Refining a nanobody against a heavy-metal-associated domain

A glutamate on a helix, just ahead of a loop and a strand, marked the site this nanobody occupied on its target, a heavy-metal-associated domain-containing protein from a Planctomycetaceae bacterium. All structures and binding changes here came from computation, not experiment.

Target: MRYVIAGLAACLFAGAVQAGDVTVKGVHLCCGKCVKGATAALEGAEGVSGLTIDKDAGSIVFQAESSEVAQNAIAELAKAGFAGRATLGEERIKLPKINVKKGTTSNEFAIKDVHLCCGGCVNGVKEALEDVEGISEVAGDMEKSVVTIKGDGVDVRKAVQALRKAGFNGTPDLGS

Starting nanobody: EVQLVESGGGLVQAGGSLRLSCVASGIDDDLDAMAWYRQPPGNERDWVATILPRKTMYADSVKGRFTVSRDNAKNTLYLQMNSLEPEDTATYYCWDMVRSIWGQGTLVTVSS

Predicted complex (target, then binder):
């Protein structure tokens, strides 16, 4: 049973800093302005190196000095309106929590800070929201980075989740 | 049509220096997020350096020896390679991340 002892030694490193490759897939990157926005979001991130973006693949790759650096980098991308499926090595990195109570519905609300760099981004948002129940109208304001949603009893969290699946992030604003 | 053309490769002795250029033609805006990659003989293409508007990044294997820079007046990306080692032997490629285009490559051979 000597390899059981080796498992206990691995536990001593479980909370430790983990450097590694971060891959973010499924990011909406339809134009050069999207790439500029994503690189700008990470340009000031300390402990990030190897940053490259392949817009045709919808992928962002970088090296992080630790899992904390990786999580902060993903949060910075999300703050800039980008979402994707992120891993540090084999580990999934979660996007920031959606700060809206489960089951919250609205007939009209905005989602702010969505990266709407070009017409392709606006079209991508409209396509992402097509399958969300209750939506009748979606408008994108590229200058304000705001998506406006109208409908009947639209689930706010599901709308944000649909955007995230399409590679966008944003912050719901229910009008206070 | 946008093209990237690398030049400045060649044969150099270990410990020597070489400066690569990547000239962009057909562009209507300044160079922005760019990278250098290299492909050693028989191997996959490896990341070397990234240049952003206000930051540069280097692979650990080249840090302190290589310097990436650009001259937007000439639409040119540079890679200054100092203290070259035989392991630096590769075809070097530039990549424009914003436009999603690769150059054709320039061969660097470092002899011992």
């Amino acid at each position: 049973m000597r390899y059981v002892i080796a498992g206990l030694a691995a536990c001593l490193f479980a909370g430790a800093v983990q450097a590694g490759d971060v891959t973010v897939k499924g990011v909406h990157l339809c134009c050069g302005k999207c790439v500029k926005g994503a690189t700008a979001a990470l340009e000031g991130a300390e402990g990030v190196s190897g940053l490259t973006i392949d817009k045709d693949a919808g992928s962002i790759v970088f090296q992080a000095e630790s899992s904390e650096v990786a999580q902060n980098a993903i949060a910075e991308l999300a703050k800039a309106g980008f979402a994707g499926r992120a891993t540090l090595g084999e580990e999934r990195i979660k996007l920031p929590k959606i700060n809206v109570k489960k089951g919250t519905t609205s007939n009209e609300f905005a989602i702010k800070d969505v990266h709407l760099c070009c017409g392709g981004c606006v079209n991508g948002v409209k396509e992402a929201l097509e399958d969300v129940e209750g939506i009748s109208e979606v408008a994108g304001d590229m200058e304000k980075s705001v998506v406006t949603i109208k409908g009947d009893g639209v689930d706010v969290r599901k709308a944000v989740q649909a955007l995230r699946k399409a590679g966008f992030n944003g912050t719901p604003d229910l009008g206070s | 049509e946008v093209q990237l053309v690398e030049s400045g490769g060649g044969l150099v002795q270990a410990g020597g220096s070489l400066r690569l250029s990547c000239v962009a033609s057909g562009i209507d805006d300044d160079l922005d997020a760019m990278a250098w990659y290299r492909q050693p003989p028989g191997n996959e293409r490896d990341w070397v350096a990234t240049i952003l508007p206000r930051k540069t990044m280097y692979a650990d294997s080249v840090k302190g020896r290589f310097t990436v820079s650009r001259d937007n007046a000439k639409n040119t990306l540079y890679l200054q390679m100092n203290s070259l080692e035989p392991e630096d032997t590769a075809t070097y490629y530039c990549w424009d991340m914003v436009r999603s285009i690769w150059g054709q490559g320039t061969l660097v051979t470092v002899s011992s």

Residues were numbered sequentially along each chain, without an antibody scheme. The nanobody's CDR1 met the target's Lys36, CDR2 lay against Glu43 and the loop beyond, and CDR3 reached both helix and strand. Framework residues Tyr37 and Trp47 rested on the target's Thr52 and Gly50. Each variant was made from the reference, the best design so far, and compared with it. All swaps were in the nanobody.

The first variant, Asp29Arg/Ser100Phe, replaced a CDR1 aspartate salt-bridged to the target's Lys36 and a CDR3 serine that lay against its Lys55 and hydrogen-bonded to its Asp56. Where these swaps were made, predicted affinity fell sharply. No reliable complex emerged. Arginine may have repelled Lys36, and phenylalanine lacked the serine's hydroxyl.

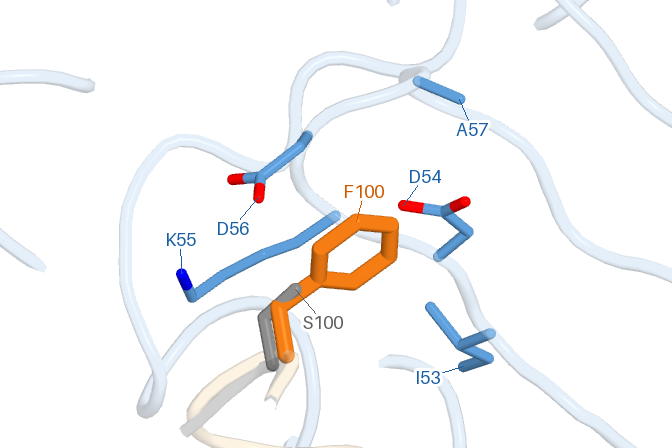
Ser100Phe overlaid on the earlier pose near target residues Ile53 to Ala57, with the old side chain gray, the new orange and the target blue. Throughout, dashed lines are the polar contacts of just the one model drawn; only those that persist from model to model count as bonds in the text.

Leu52Asn/Pro53Arg altered CDR2, where the leucine nestled against the target's Thr39 and Glu43 and the proline grazed Glu43. The pair greatly weakened predicted binding. The model could not place this variant confidently, perhaps because asparagine packed poorly or the loop changed shape.

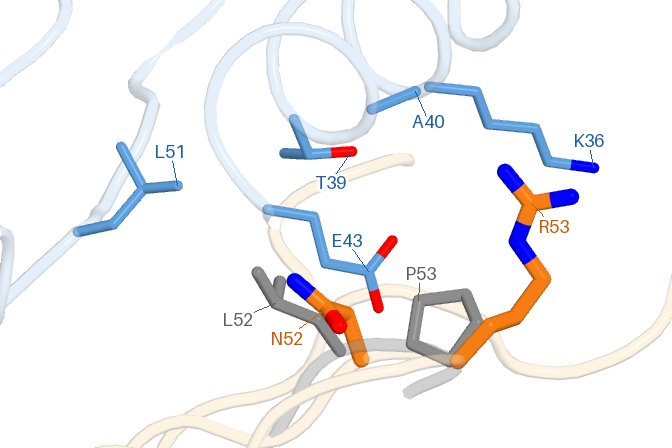
Leu52Asn/Pro53Arg overlaid on the earlier pose near target Lys36, Thr39 and Glu43.

Leu52Phe/Val98Phe changed the same leucine and a CDR3 valine seated on the target's Gly32, Val35 and Lys36. The computed verdict was much worse. The binding mode became uncertain, and either ring might have crowded the helix.

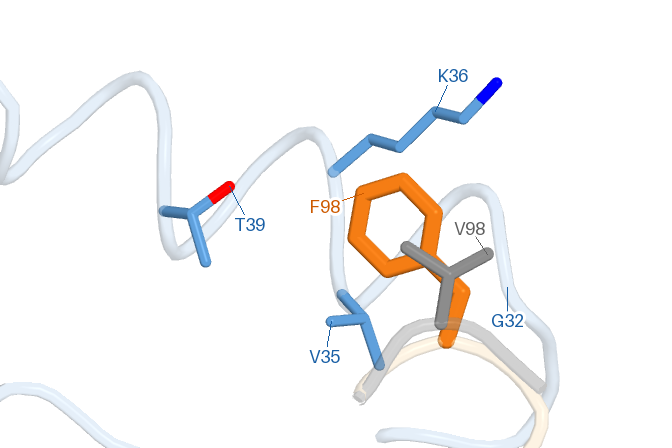
Val98Phe overlaid on the earlier pose near target Gly32, Val35, Lys36 and Thr39.

Ala33Thr/Val98Gln combined another swap of that valine with one at a CDR1 alanine that brushed the target's Thr39. With these swaps, predicted affinity slipped. Threonine made only glancing contact, while glutamine kept the target's Gly32 and Lys36 but lost Val35. That lost hydrophobic packing may have outweighed a new salt bridge from the nanobody's Asp32 to Lys36.

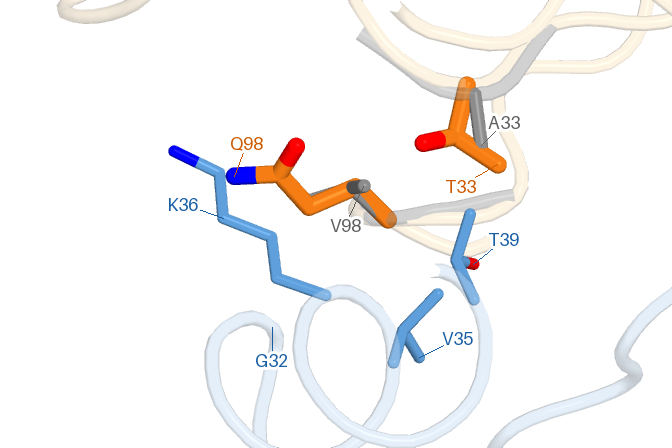
Ala33Thr/Val98Gln near target Gly32, Val35, Lys36 and Thr39, with the old binder overlaid on the new pose.

Leu52Phe/Ser100Gly replaced the leucine on the target's Thr39 and Glu43 and the serine bonded to its Asp56. This weakened modelled binding severely. No dependable pose remained, and the ring's bulk could not be separated from glycine's added flexibility and missing hydroxyl.

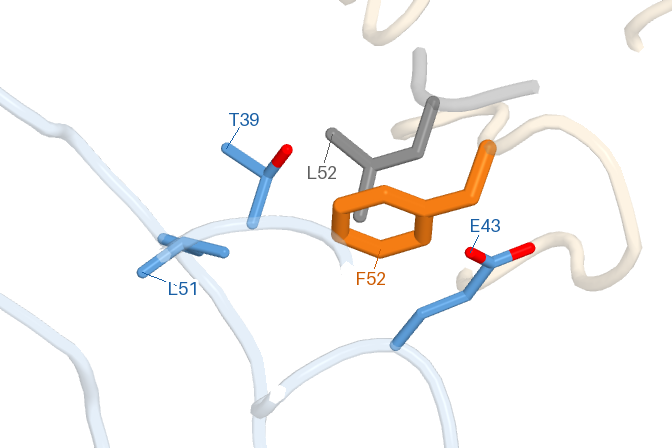
Leu52Phe near target Thr39, Glu43 and Leu51.

Met97Asp/Arg99His changed CDR3, where the methionine lay on the target's Thr52 and Ile53 and the arginine skimmed its Lys55. The prediction was far worse. The complex could not be modelled with confidence. Putting a charge against a largely nonpolar patch seemed the likelier cause.

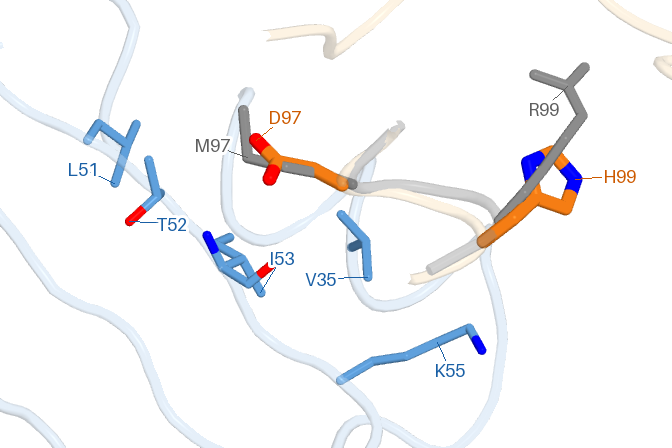
Met97Asp/Arg99His overlaid on the earlier pose near target Thr52, Ile53 and Lys55.

Arg54Ser/Lys55Arg altered the CDR2 tip. The arginine formed a salt bridge and a backbone hydrogen bond with the target's Glu43, while the lysine packed on Glu43 and bonded to it and to the Ala45 backbone. With this pair, predicted affinity climbed, and the variant became the reference. Ser54 traded the salt bridge for a hydrogen bond. Arg55 bonded to the target backbone at Glu43, Ala45 and now Val48, probably because its broad guanidinium group could reach several carbonyls at once.

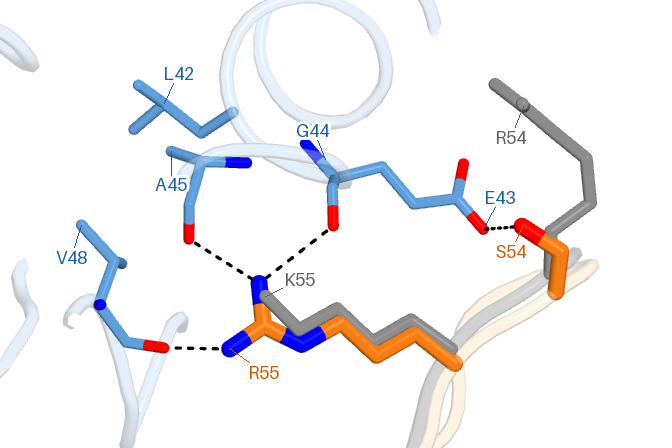
Arg54Ser/Lys55Arg near target Glu43, Ala45 and Val48.

Thr50Asp/Ser54Leu replaced a CDR2 threonine hydrogen-bonded to the target's Leu51 backbone and the new serine bonded to its Glu43. The swaps markedly weakened computed binding. No convincing pose was found. Aspartate may have been costly to bury against the strand, and leucine's side chain could not hydrogen-bond.

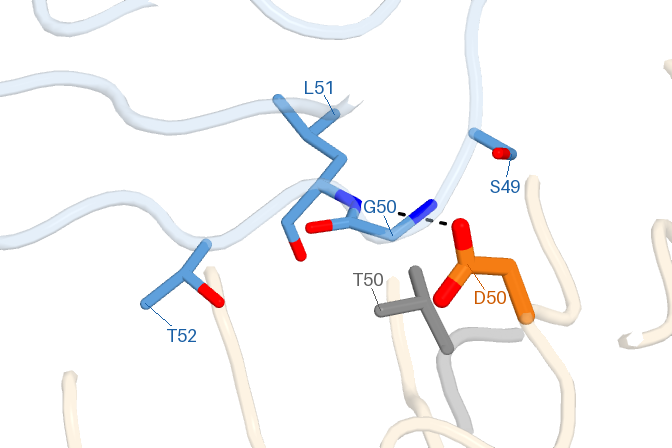
Thr50Asp near target Ser49 to Thr52.

Leu52Ser/Val98Trp revisited the leucine on the target's Thr39 and Glu43 and the valine on its Gly32 and Lys36. The modelled result was much poorer. The nanobody's placement was unresolved; serine presumably left a gap, while tryptophan may have been too large.

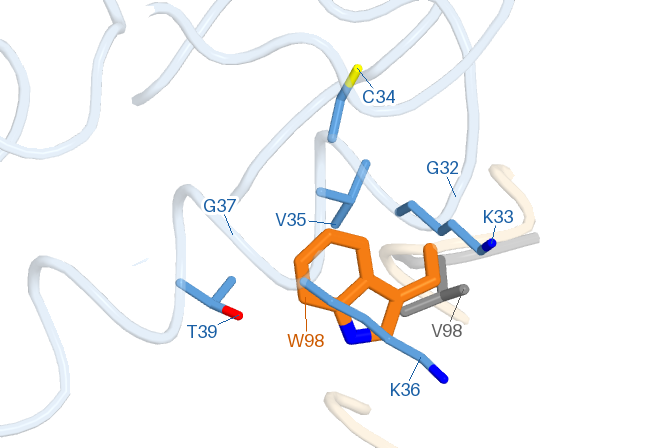
Val98Trp overlaid on the earlier pose near target Gly32, Val35, Lys36 and Thr39.

Ser54Asn/Tyr58Leu changed the serine bonded to the target's Glu43 and a CDR2 tyrosine at the fringe of its Ser49. Here predicted affinity rose, and both swaps entered the reference. Asn54 kept only the backbone bond to Glu43, Leu58 remained peripheral, and Arg55 added a bond from its own backbone to Glu43. The loop may have settled better, but the contacts did not clearly explain the gain.

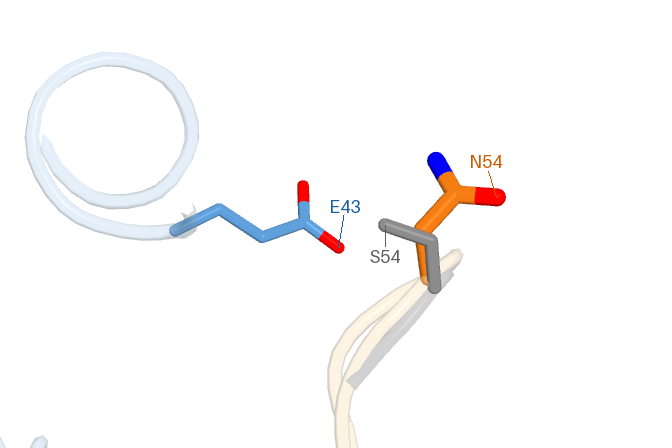
Ser54Asn beside target Glu43.

Leu52Phe/Met97Phe replaced the leucine on the target's Thr39 and Glu43 and the methionine on its Thr52 and Ile53. Together they weakened predicted binding substantially. Both rings reached the target's Leu51, but the pose shifted. Despite new contacts elsewhere, the nanobody's Thr50 and Arg55 lost their bonds to the target backbone at Leu51 and Val48, respectively. The added bulk apparently pushed the partners out of register.

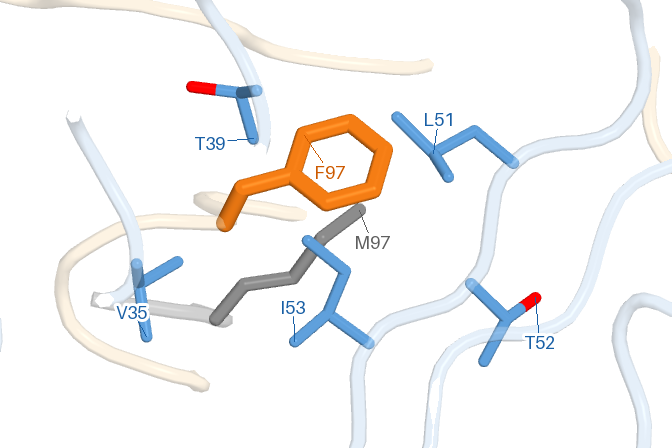
Met97Phe near target Thr39, Leu51, Thr52 and Ile53.

Met57Trp/Ser100Pro changed a CDR2 methionine lying along the target's Ser49, Gly50 and Leu51 and the serine bonded to its Asp56. The computed verdict was worse. Tryptophan added packing and a hydrogen bond at the target's Val48, but proline lost the Asp56 bond and the nanobody's Tyr37 stopped packing on the target's Thr52. These losses, or proline's rigidity, may have outweighed the gains.

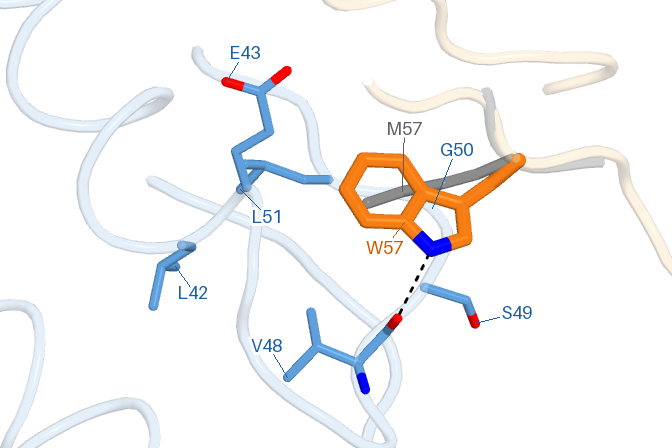
Met57Trp near target Val48 to Leu51.

Ala35Pro/Pro53Asn replaced a CDR1 alanine that grazed the target's Thr52 and the proline that grazed its Glu43. With these swaps, predicted affinity dropped steeply. No trustworthy complex resulted. Such light contacts explained little, though proline at 35 could have disturbed the nanobody's own strand.

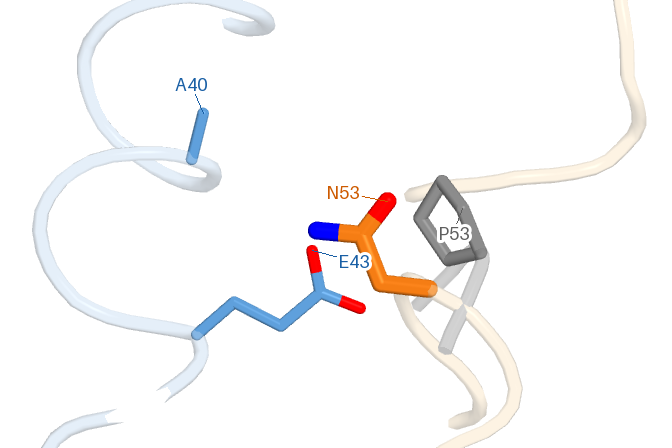
Pro53Asn overlaid on the earlier pose near target Ala40 and Glu43.

Asp32Arg/Pro53Arg changed a CDR1 aspartate resting on the target's Lys36 and that same proline. The pair greatly weakened modelled binding. The pose was again uncertain, and repulsion between Arg32 and Lys36 was a plausible contributor.

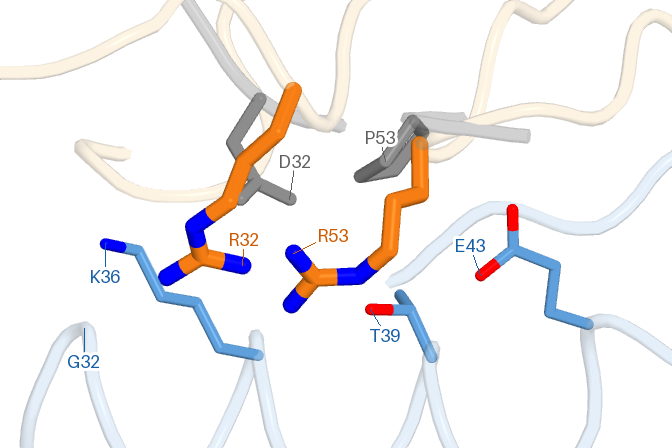
Asp32Arg/Pro53Arg overlaid on the earlier pose near target Lys36, Thr39 and Glu43.

Asn54Met/Arg55Ser replaced the asparagine whose backbone bonded to the target's Glu43 and the arginine that engaged its Glu43, Ala45 and Val48. The prediction was far worse. Both new residues still contacted Glu43, but the bonds to the target backbone vanished, most likely because serine was too short to reach.

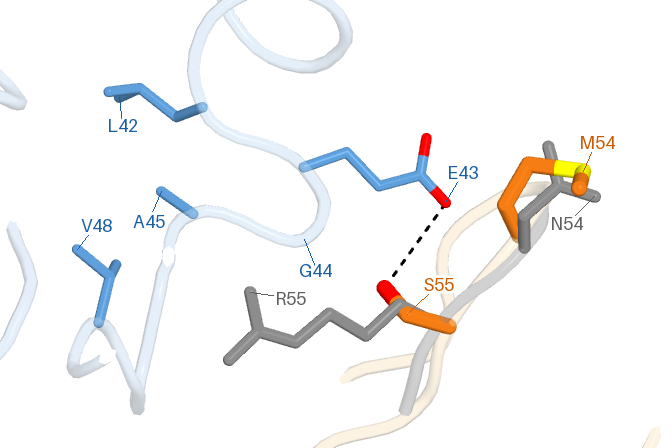
Asn54Met/Arg55Ser near target Glu43, Ala45 and Val48.

Ala35Asn/Pro53Val returned to the alanine near the target's Thr52 and the proline near its Glu43. Where these swaps were made, predicted affinity increased, giving a new reference. Asn35 hydrogen-bonded to the target's Leu51 backbone and packed on Thr52, while Val53 stayed marginal. The nanobody's Asp32 gained a salt bridge and its Trp47 and Thr50 gained packing, although its Ser100 lost the bond to the target's Asp56. Asparagine's amide probably suited the exposed strand edge, but neither swap was tested alone.

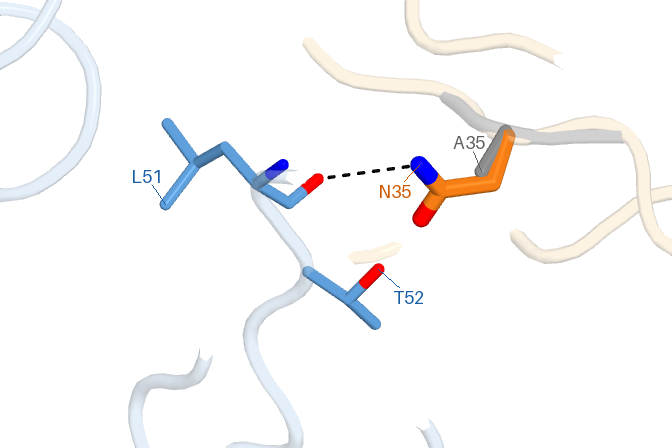
Ala35Asn near target Leu51 and Thr52, with the old binder overlaid on the new pose.

This was the best design overall, carrying Ala35Asn/Pro53Val/Arg54Asn/Lys55Arg/Tyr58Leu. Its predicted binding was far better than the start's, and its interface was modelled with confidence.

Final nanobody: EVQLVESGGGLVQAGGSLRLSCVASGIDDDLDAMNWYRQPPGNERDWVATILVNRTMLADSVKGRFTVSRDNAKNTLYLQMNSLEPEDTATYYCWDMVRSIWGQGTLVTVSS

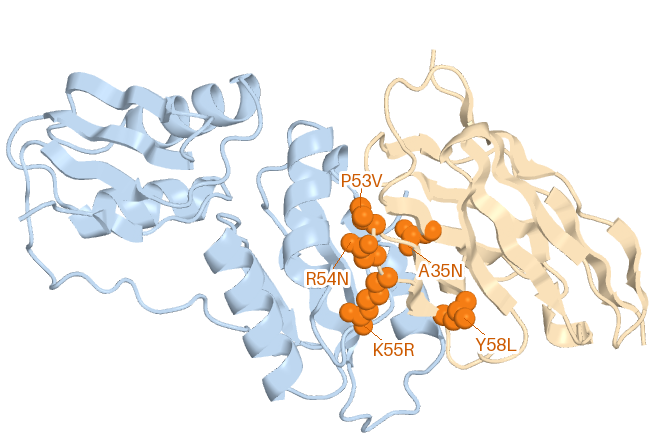
The final complex, with the target pale blue, the nanobody pale orange and side chains differing from the start as orange spheres.

For this target, the predictions favored hydrogen bonds to exposed backbone: a long donor, arginine, at nanobody position 55 for the target's Glu43, Ala45 and Val48, and compact neutral polar residues at 35 and 50 for its Leu51. Position 54 suited a small polar residue and needed no salt bridge. They also favored acids at nanobody positions 29 and 32 facing the target's Lys36, and moderate aliphatic side chains, Leu52, Met57, Met97 and Val98, against its helix and strand. Because swaps came in pairs, individual effects remained inferences, but the predictions argued against aromatic or polar replacements at those packing positions, acids against the strand, positive charge near Lys36, and a short side chain at 55.